# Changes to a nanobody against a Bradyrhizobium DUF1963 protein

The site on this DUF1963 domain-containing protein from Bradyrhizobium posed a mixed chemical problem. Nonpolar side chains lay beside exposed strand backbone, with acidic and basic groups around the rim. A binder had to cover the greasy surface without leaving nearby polar groups stripped of water and unpaired.

Target sequence: MTPLMERLLERLQTGWRPKADEIDMRFPQRAMARWEFWPSRHASRPHMLIAGWPVDDDGAWPQFTEQVLWIDEDLEWALCEDGFWWL

Starting nanobody (VHH): EVQLVESGGGLVQAGDSLRLSCTASGRTFSILPMAWFRQAPGKEREFVSVINGALGSTDYADSVRGRFSISADSAKNTVYLQMNSLKPEDTAVYYCAVSNILILDGLNGPSSFRHWGQGTQVTVSS

Predicted structure:
Amino acid sequence: MTPLMERLLERLQTGWRPKADEIDMRFPQRAMARWEFWPSRHASRPHMLIAGWPVDDDGAWPQFTEQVLWIDEDLEWALCEDGFWWL
Amino acid sequence: EVQLVESGGGLVQAGDSLRLSCTASGRTFSILPMAWFRQAPGKEREFVSVINGALGSTDYADSVRGRFSISADSAKNTVYLQMNSLKPEDTAVYYCAVSNILILDGLNGPSSFRHWGQGTQVTVSS
Repeated sequence: MTPLMERLLERLQTGWRPKADEIDMRFPQRAMARWEFWPSRHASRPHMLIAGWPVDDDGAWPQFTEQVLWIDEDLEWALCEDGFWWL
Repeated sequence: EVQLVESGGGLVQAGDSLRLSCTASGRTFSILPMAWFRQAPGKEREFVSVINGALGSTDYADSVRGRFSISADSAKNTVYLQMNSLKPEDTAVYYCAVSNILILDGLNGPSSFRHWGQGTQVTVSS
């Protein structure tokens, strides 16, 4: 996890919630359609992923986020190790 | 709107067992970590245990490890705390809580949990 991700998590824990212009600074940002939660129950590293189709990706197969770190209460976005995902 | 309802508290003797339940209302809490905290009179709220049932991950405070067991029933949005070999120092109000943070490592501070139940009293007499 990068130092930027750590700082973002600390802000979220204070009750702060992002607006689009507050997140677009130096984080990778993508949007995902037709997504679902995908639990990875690996014995040594259980973690949550999101599987779906990134917007503007017309591929036949779904893509996976990296590990989900924080999920929005209204399921409108997620913070993952590979960046911010609009859902 | 999210509500957490604890139940199962009571008065027991040292060495007894007790099982607490916490049921979450609202959608999609089956994927979020749920935790138990406790607060004894005159003390700060302290971490007891946390589970993410979708991932099968658990953690415990050292003071309860081996005596308490946390489990989940995702179909019922319910988390249980089985408390065995109870001691007078386990006397406290036990609170259920939910976090939006999906990594359990270090997820033991009250500030990491946004939704809390009303608490259920556990009293362990000598």

All structures and outcomes here were computed, and none was checked by experiment. Residues were numbered sequentially along each chain, not by an antibody scheme.

In the starting model, the nanobody's CDR3 ran along a target strand, with backbone hydrogen bonds from Asn100 to target Ile71 and from Leu102 to target Leu69. Ile31 in CDR1 rested on target Phe37 and Met48, and Leu55 in CDR2 lay against target Pro39, Pro46, His47 and Met48. A script chose the changes, all in the nanobody. Each mutant was built on and compared with the incumbent, the best design up to that point.

## p.Gly53Phe and p.Leu55Val

With p.Gly53Phe and p.Leu55Val in CDR2, the mutant scored level with the incumbent and was set aside. Gly53 had grazed target Arg41, whereas Phe53 formed a backbone hydrogen bond to it. The shorter Val55 kept the leucine's partners, target Pro39, Pro46, His47 and Met48, suggesting that either aliphatic side chain could cover this patch. Nanobody Thr28 also met target Leu75.

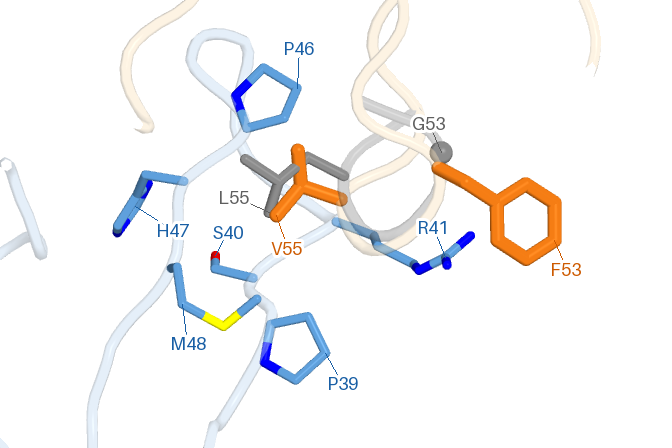
Close-up of p.Gly53Phe and p.Leu55Val, with old side chains in gray, new ones in orange and target residues, including Pro39, Arg41, Pro46 and Met48, in blue. The close-ups each come from a single predicted structure, whose polar contacts are dashed; only those that persist from model to model count as bonds in the text.

## p.Arg27Asn and p.Thr28Phe

The CDR1 changes p.Arg27Asn and p.Thr28Phe left predicted binding essentially unchanged. Asn27 lost the arginine's faint contact with target Asp74. Phe28 reached target Glu73 and Leu75, where threonine had found no regular partner. Covering more of this loop brought no net benefit, and the incumbent stayed.

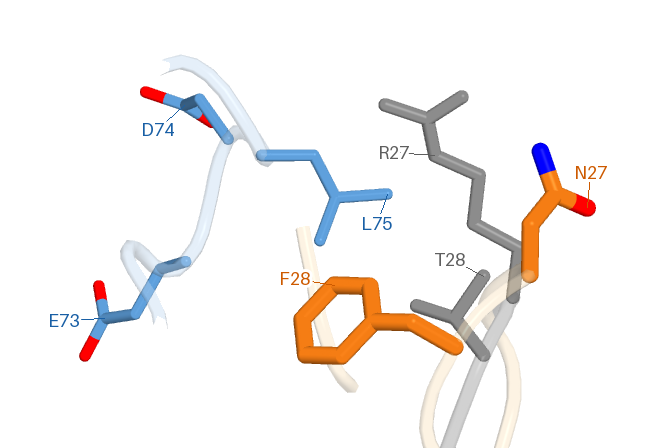
The changes p.Arg27Asn and p.Thr28Phe beside target Glu73, Asp74 and Leu75.

## p.Ile101Leu

The modelled interface improved with p.Ile101Leu in CDR3. Isoleucine had lain against target Gln13 and Trp70. Leucine kept the tryptophan but exchanged the polar glutamine for Leu9 on the target's helix. Branching one carbon farther from the backbone probably let it fit better between these nonpolar partners. This mutant became the incumbent.

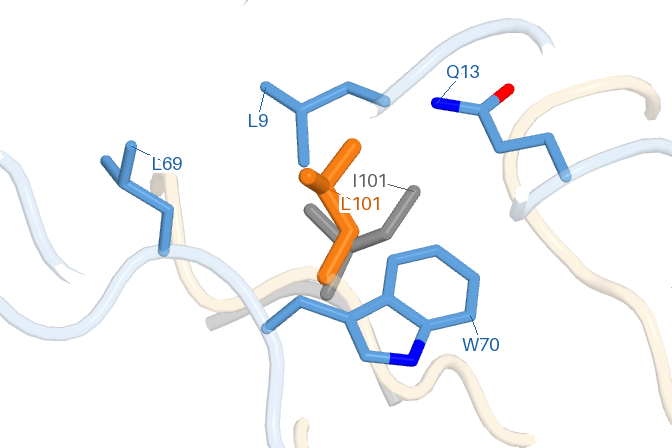
The change p.Ile101Leu among target Leu9, Gln13, Leu69 and Trp70.

## p.Arg27Leu, p.Leu55Val, p.Gly56Ser and p.Leu101Thr

Combining p.Arg27Leu, p.Leu55Val, p.Gly56Ser and p.Leu101Thr, across all three CDRs, gave weaker predicted binding. The mutant could not be placed reliably on the target, so its contacts were unknown. Arg27 and Gly56 had been peripheral, and Val55 had been tolerated earlier. A small, polar threonine replacing the leucine between target Leu9 and Trp70 was therefore a plausible but unproven cause. The changes were dropped.

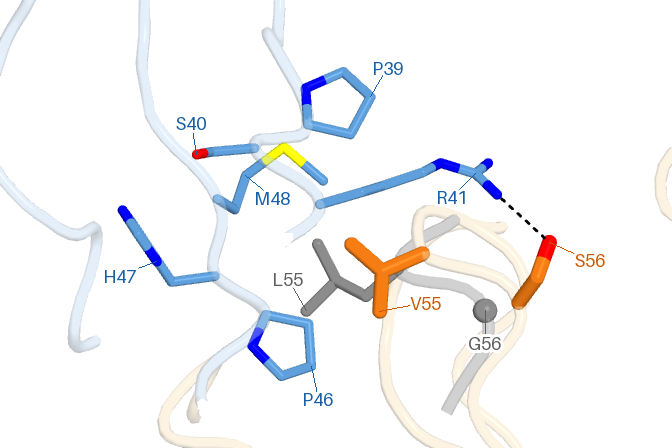
The changes p.Leu55Val and p.Gly56Ser near target Pro39, Arg41, Pro46 and Met48.

## p.Arg27Glu and p.Ser111Glu

A mutant carrying p.Arg27Glu in CDR1 and p.Ser111Glu in CDR3 scored about the same as the incumbent and was not kept. Glu27 lost the arginine's marginal contact with target Glu73 and Asp74, while Glu111, like serine, only brushed target Gln13. Both positions probably had enough water around them to accommodate a negative charge.

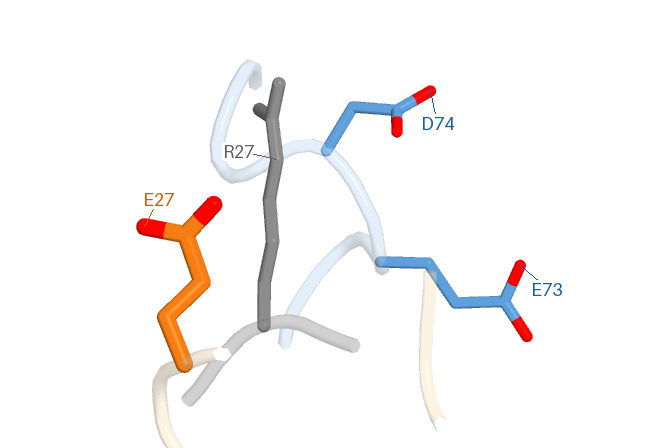
The change p.Arg27Glu near target Glu73 and Asp74.

## p.Asn100Met and p.Ser111Arg

Predicted binding grew stronger with p.Asn100Met and p.Ser111Arg in CDR3. Met100 gave up the asparagine's side-chain hydrogen bond to the backbone of target Ile71, but kept the backbone pairing and the contacts with target Trp70 and Glu73. Arg111 still only skimmed target Gln13.

Elsewhere, nanobody His115 settled against target Glu73, and nanobody Arg114 no longer sat close to the like-charged target Arg17. Relief of that repulsion may have helped, but neither change could be credited alone. Both were carried forward.

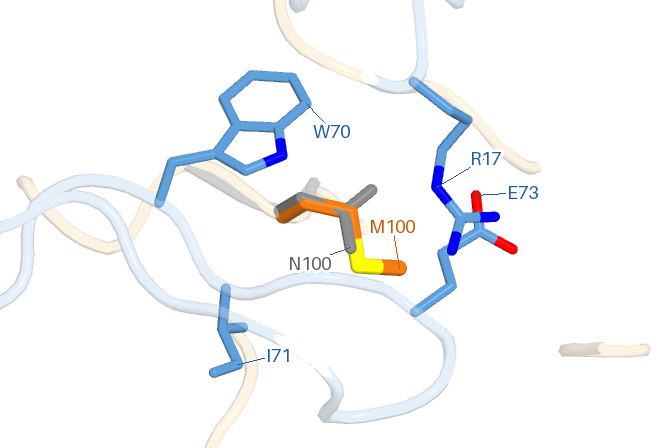
The change p.Asn100Met with target Arg17, Trp70, Ile71 and Glu73.

## p.Thr28Leu

On its own, p.Thr28Leu in CDR1 made no appreciable difference to the modelled interface. Unlike threonine, leucine reached target Phe37, Glu73 and Leu75, and nanobody Arg27 also came to rest on that leucine of the target. As with phenylalanine earlier, added contact here did not amount to a gain, and the incumbent stood.

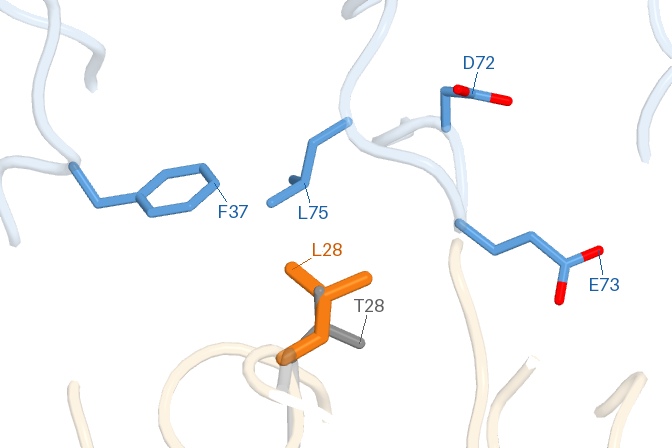
The change p.Thr28Leu beside target Phe37, Glu73 and Leu75.

## p.Ser57Gly

The p.Ser57Gly mutant, altered in CDR2, scored below the incumbent and was discarded. Serine's light touch on target Pro46 disappeared, and nanobody Leu104 met that proline. Nanobody Leu55 lost target Pro39, and nanobody His115 lost target Glu73. Since serine had offered so little direct contact, the likelier explanation was that glycine loosened the loop that presented Leu55.

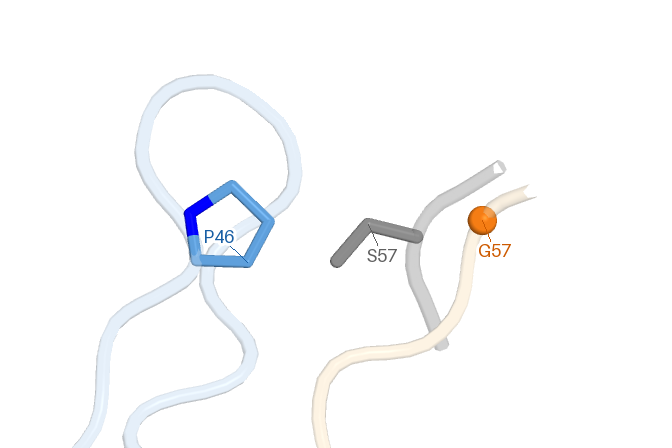
The change p.Ser57Gly near target Pro46.

## p.Ile31Phe, p.Leu32Met, p.Leu102Phe and p.Arg114Met

The modelled interface deteriorated sharply with p.Ile31Phe and p.Leu32Met in CDR1 plus p.Leu102Phe and p.Arg114Met in CDR3. Phe31 kept target Phe37 and Met48. Phe102 kept target Met48, Val68 and the backbone bond to Leu69, and both it and Met32 now pressed on target Ile71. Met114 lay on target Gln13 and Trp70, which arginine had only skirted, while nanobody His115 lost target Glu73.

These contacts did not explain so large a fall. Two new rings converging on target Met48 may have crowded the site. None of the changes was retained.

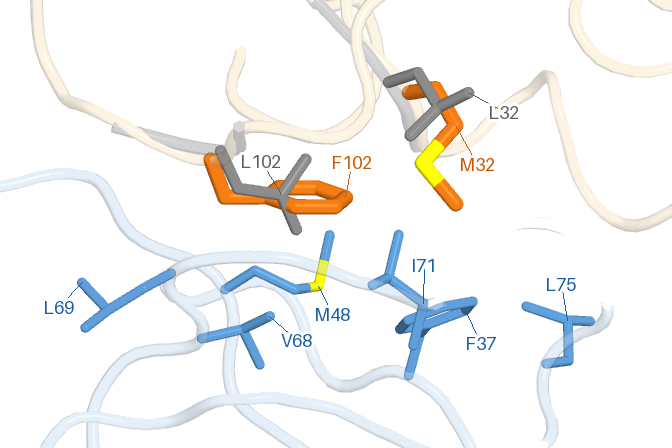
The changes p.Leu32Met and p.Leu102Phe with target Phe37, Met48, Val68, Leu69 and Ile71.

## p.Ile31Tyr, p.Leu101Phe and p.Ile103Asp

Predicted binding was weaker for p.Ile31Tyr in CDR1 together with p.Leu101Phe and p.Ile103Asp in CDR3. Tyr31 held target Phe37 but lost Met48. Phe101 touched target Leu9, Leu69 and Trp70, where leucine had engaged only the tryptophan in the incumbent's model. Asp103 lost isoleucine's slight contact with target Met1 and Leu69 and merely grazed target Gln67. Ill-fitting rings or a carboxylate beside a nonpolar strand could each have been responsible, and the mutant was dropped.

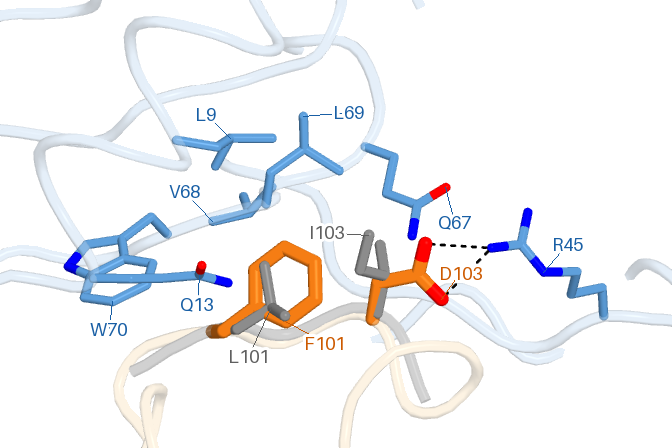
The changes p.Leu101Phe and p.Ile103Asp near target Leu9, Gln67, Leu69 and Trp70.

## p.Gly56Asp, p.Asn108Thr and p.Gly109Arg

Together, p.Gly56Asp in CDR2 and p.Asn108Thr and p.Gly109Arg in CDR3 scored above the incumbent and replaced it. Asp56 came just within reach of target Arg41, though without a salt bridge, and positions 108 and 109 had no persistent target contact before or after. The contacts thus explained little. Loose charge attraction, or stiffer loops after the loss of two glycines, might have contributed.

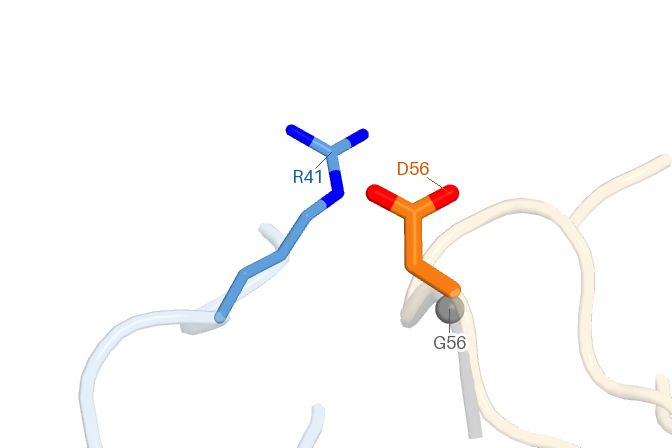
The change p.Gly56Asp near target Arg41.

## p.Ala54Trp and p.Asp105Gln

With p.Ala54Trp in CDR2 and p.Asp105Gln in CDR3, the modelled interface deteriorated. Trp54 kept alanine's backbone hydrogen bond to target Arg41 and added contact with target Pro39 and Met48. Position 105 stayed clear of the target with either residue. The indole may have intruded on surface already served by nanobody Leu55, or the aspartate may have supported its own loop. The incumbent was kept.

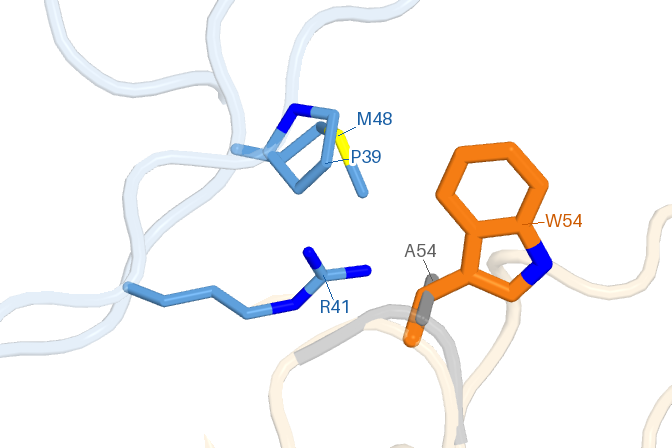
The change p.Ala54Trp against target Pro39, Arg41 and Met48.

## p.Ile31Phe, p.Asp56His, p.Arg111Tyr and p.Ser112Pro

The mutant with p.Ile31Phe, p.Asp56His, p.Arg111Tyr and p.Ser112Pro, spanning the three CDRs, scored far below the incumbent and was abandoned. No trustworthy binding arrangement emerged from the model. Previously, Ile31 had covered target Phe37 and Met48, Asp56 had hovered by target Arg41, and Arg111 and Ser112 had bordered the target's helix near Gln13. An aromatic residue at position 31 again accompanied a loss, although the altered charges or a proline distorting CDR3 were also possible causes.

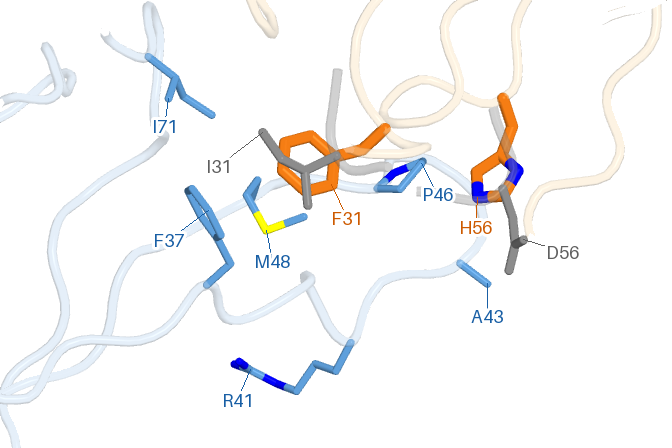
The changes p.Ile31Phe and p.Asp56His with target Phe37, Arg41, Pro46 and Met48.

## p.Met100Asn, p.Ile103Leu and p.Thr108Ser

Predicted binding held steady after p.Met100Asn, p.Ile103Leu and p.Thr108Ser in CDR3, so the incumbent remained. Asn100 regained its side-chain hydrogen bond to the backbone of target Ile71, kept target Trp70 and lost target Glu73. Leu103 lay on target Leu69 as isoleucine had, and position 108 stayed out of contact. The reversion suggested that methionine was not essential at position 100, where both residues preserved the backbone pairing.

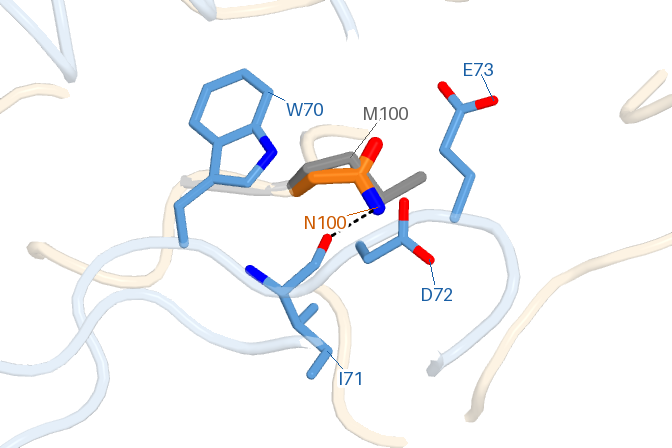
The change p.Met100Asn beside target Trp70, Ile71 and Glu73.

## p.Asn52Gln

The single CDR2 change p.Asn52Gln scored on a par with the incumbent and was not adopted. Neither amide made lasting contact with the target. Nanobody Leu102 gained target Ile71 and nanobody Ser112 formed a hydrogen bond to target Gln13, but these shifts brought no evident advantage.

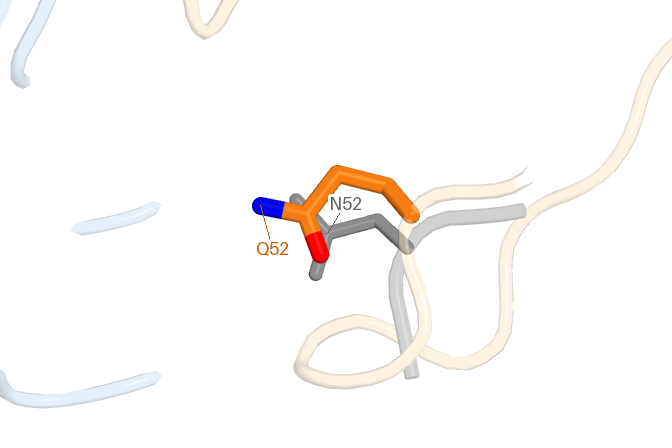
The change p.Asn52Gln, with no target residue close enough to be drawn.

## p.Thr28Leu, p.Asn52Gln, p.Ile103Val and p.Arg114Gln

The modelled interface improved when p.Thr28Leu and p.Asn52Gln were joined by p.Ile103Val and p.Arg114Gln in CDR3, making this mutant the incumbent. Leu28 gained target Phe37 and Leu75, Gln52 brushed target Met48, and Val103 kept target Leu69. Gln114 stayed on target Trp70 but gave up the arginine's contact with target Gly15 and its hydrogen bond to the backbone of target Leu12. Nanobody Ser112 again bonded to target Gln13.

Leu28 and Gln52 had each been neutral alone, which pointed to the CDR3 changes or to a joint effect. Removing a positive charge in the neighborhood of target Arg17 was one possible reason.

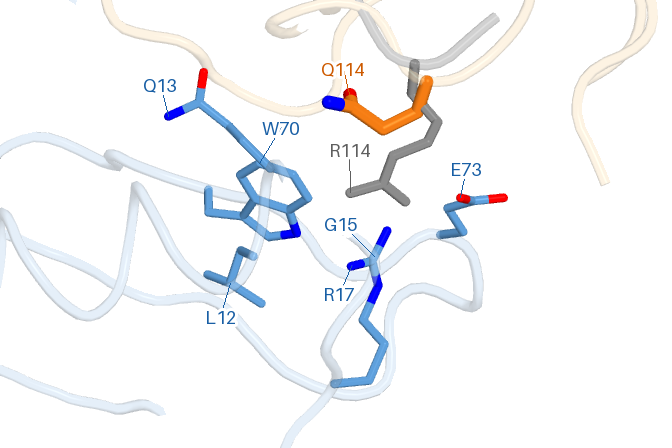
The change p.Arg114Gln near target Leu12, Gly15, Arg17 and Trp70.

## The resulting design

That mutant was the best overall, scoring far above the starting nanobody with a confidently predicted interface. It carried p.Thr28Leu, p.Asn52Gln, p.Gly56Asp, p.Asn100Met, p.Ile101Leu, p.Ile103Val, p.Asn108Thr, p.Gly109Arg, p.Ser111Arg and p.Arg114Gln.

Final sequence: EVQLVESGGGLVQAGDSLRLSCTASGRLFSILPMAWFRQAPGKEREFVSVIQGALDSTDYADSVRGRFSISADSAKNTVYLQMNSLKPEDTAVYYCAVSMLLVLDGLTRPRSFQHWGQGTQVTVSS

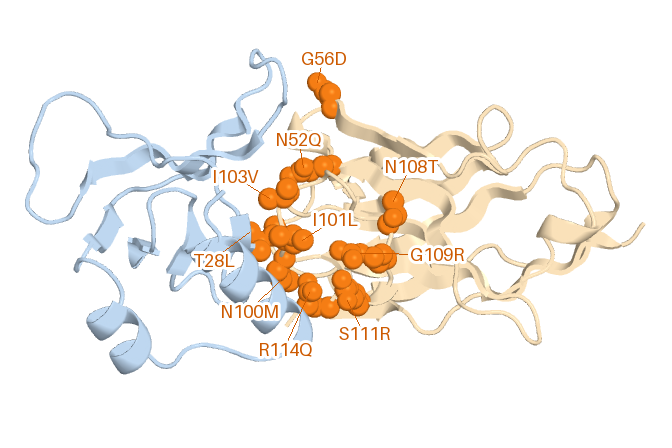
The whole final complex, with the target in pale blue, the nanobody in pale orange and side chains that differ from the start as orange spheres.

## What the predictions favored at this site

The predictions favored a CDR3 paired with the target's strand, through the backbones of nanobody positions 100 and 102 to target Ile71 and Leu69. Position 100 accepted methionine or asparagine. Leucine at 101, between target Leu9 and Trp70, was the only gain traced to a single change. Leucine suited 102, against target Met48, Val68 and Ile71, while isoleucine, leucine or valine served at 103 over target Leu69.

The other loops supplied aliphatic cover, with Ile31 on target Phe37 and Met48, and leucine or valine at 55 around target Pro39 and Pro46. The backbone of Ala54 held target Arg41. At the rim, the final model paired nanobody Arg111 with target Glu10 in a salt bridge, and nanobody Ser112 and His115 with target Gln13 and Glu73 through hydrogen bonds. Neutral Gln114 rested on target Trp70. The separate worth of these rim contacts was not established.

The predictions disfavored glycine at nanobody position 57. Aromatic residues at 31, 54, 101 and 102, threonine at 101, aspartate at 103 and proline at 112 appeared only in lower-scoring mutants, always alongside other changes, so they warranted caution. Overall, the models favored medium-sized aliphatic side chains on well-held loops, and extra bulk or contact was no guarantee of stronger predicted binding.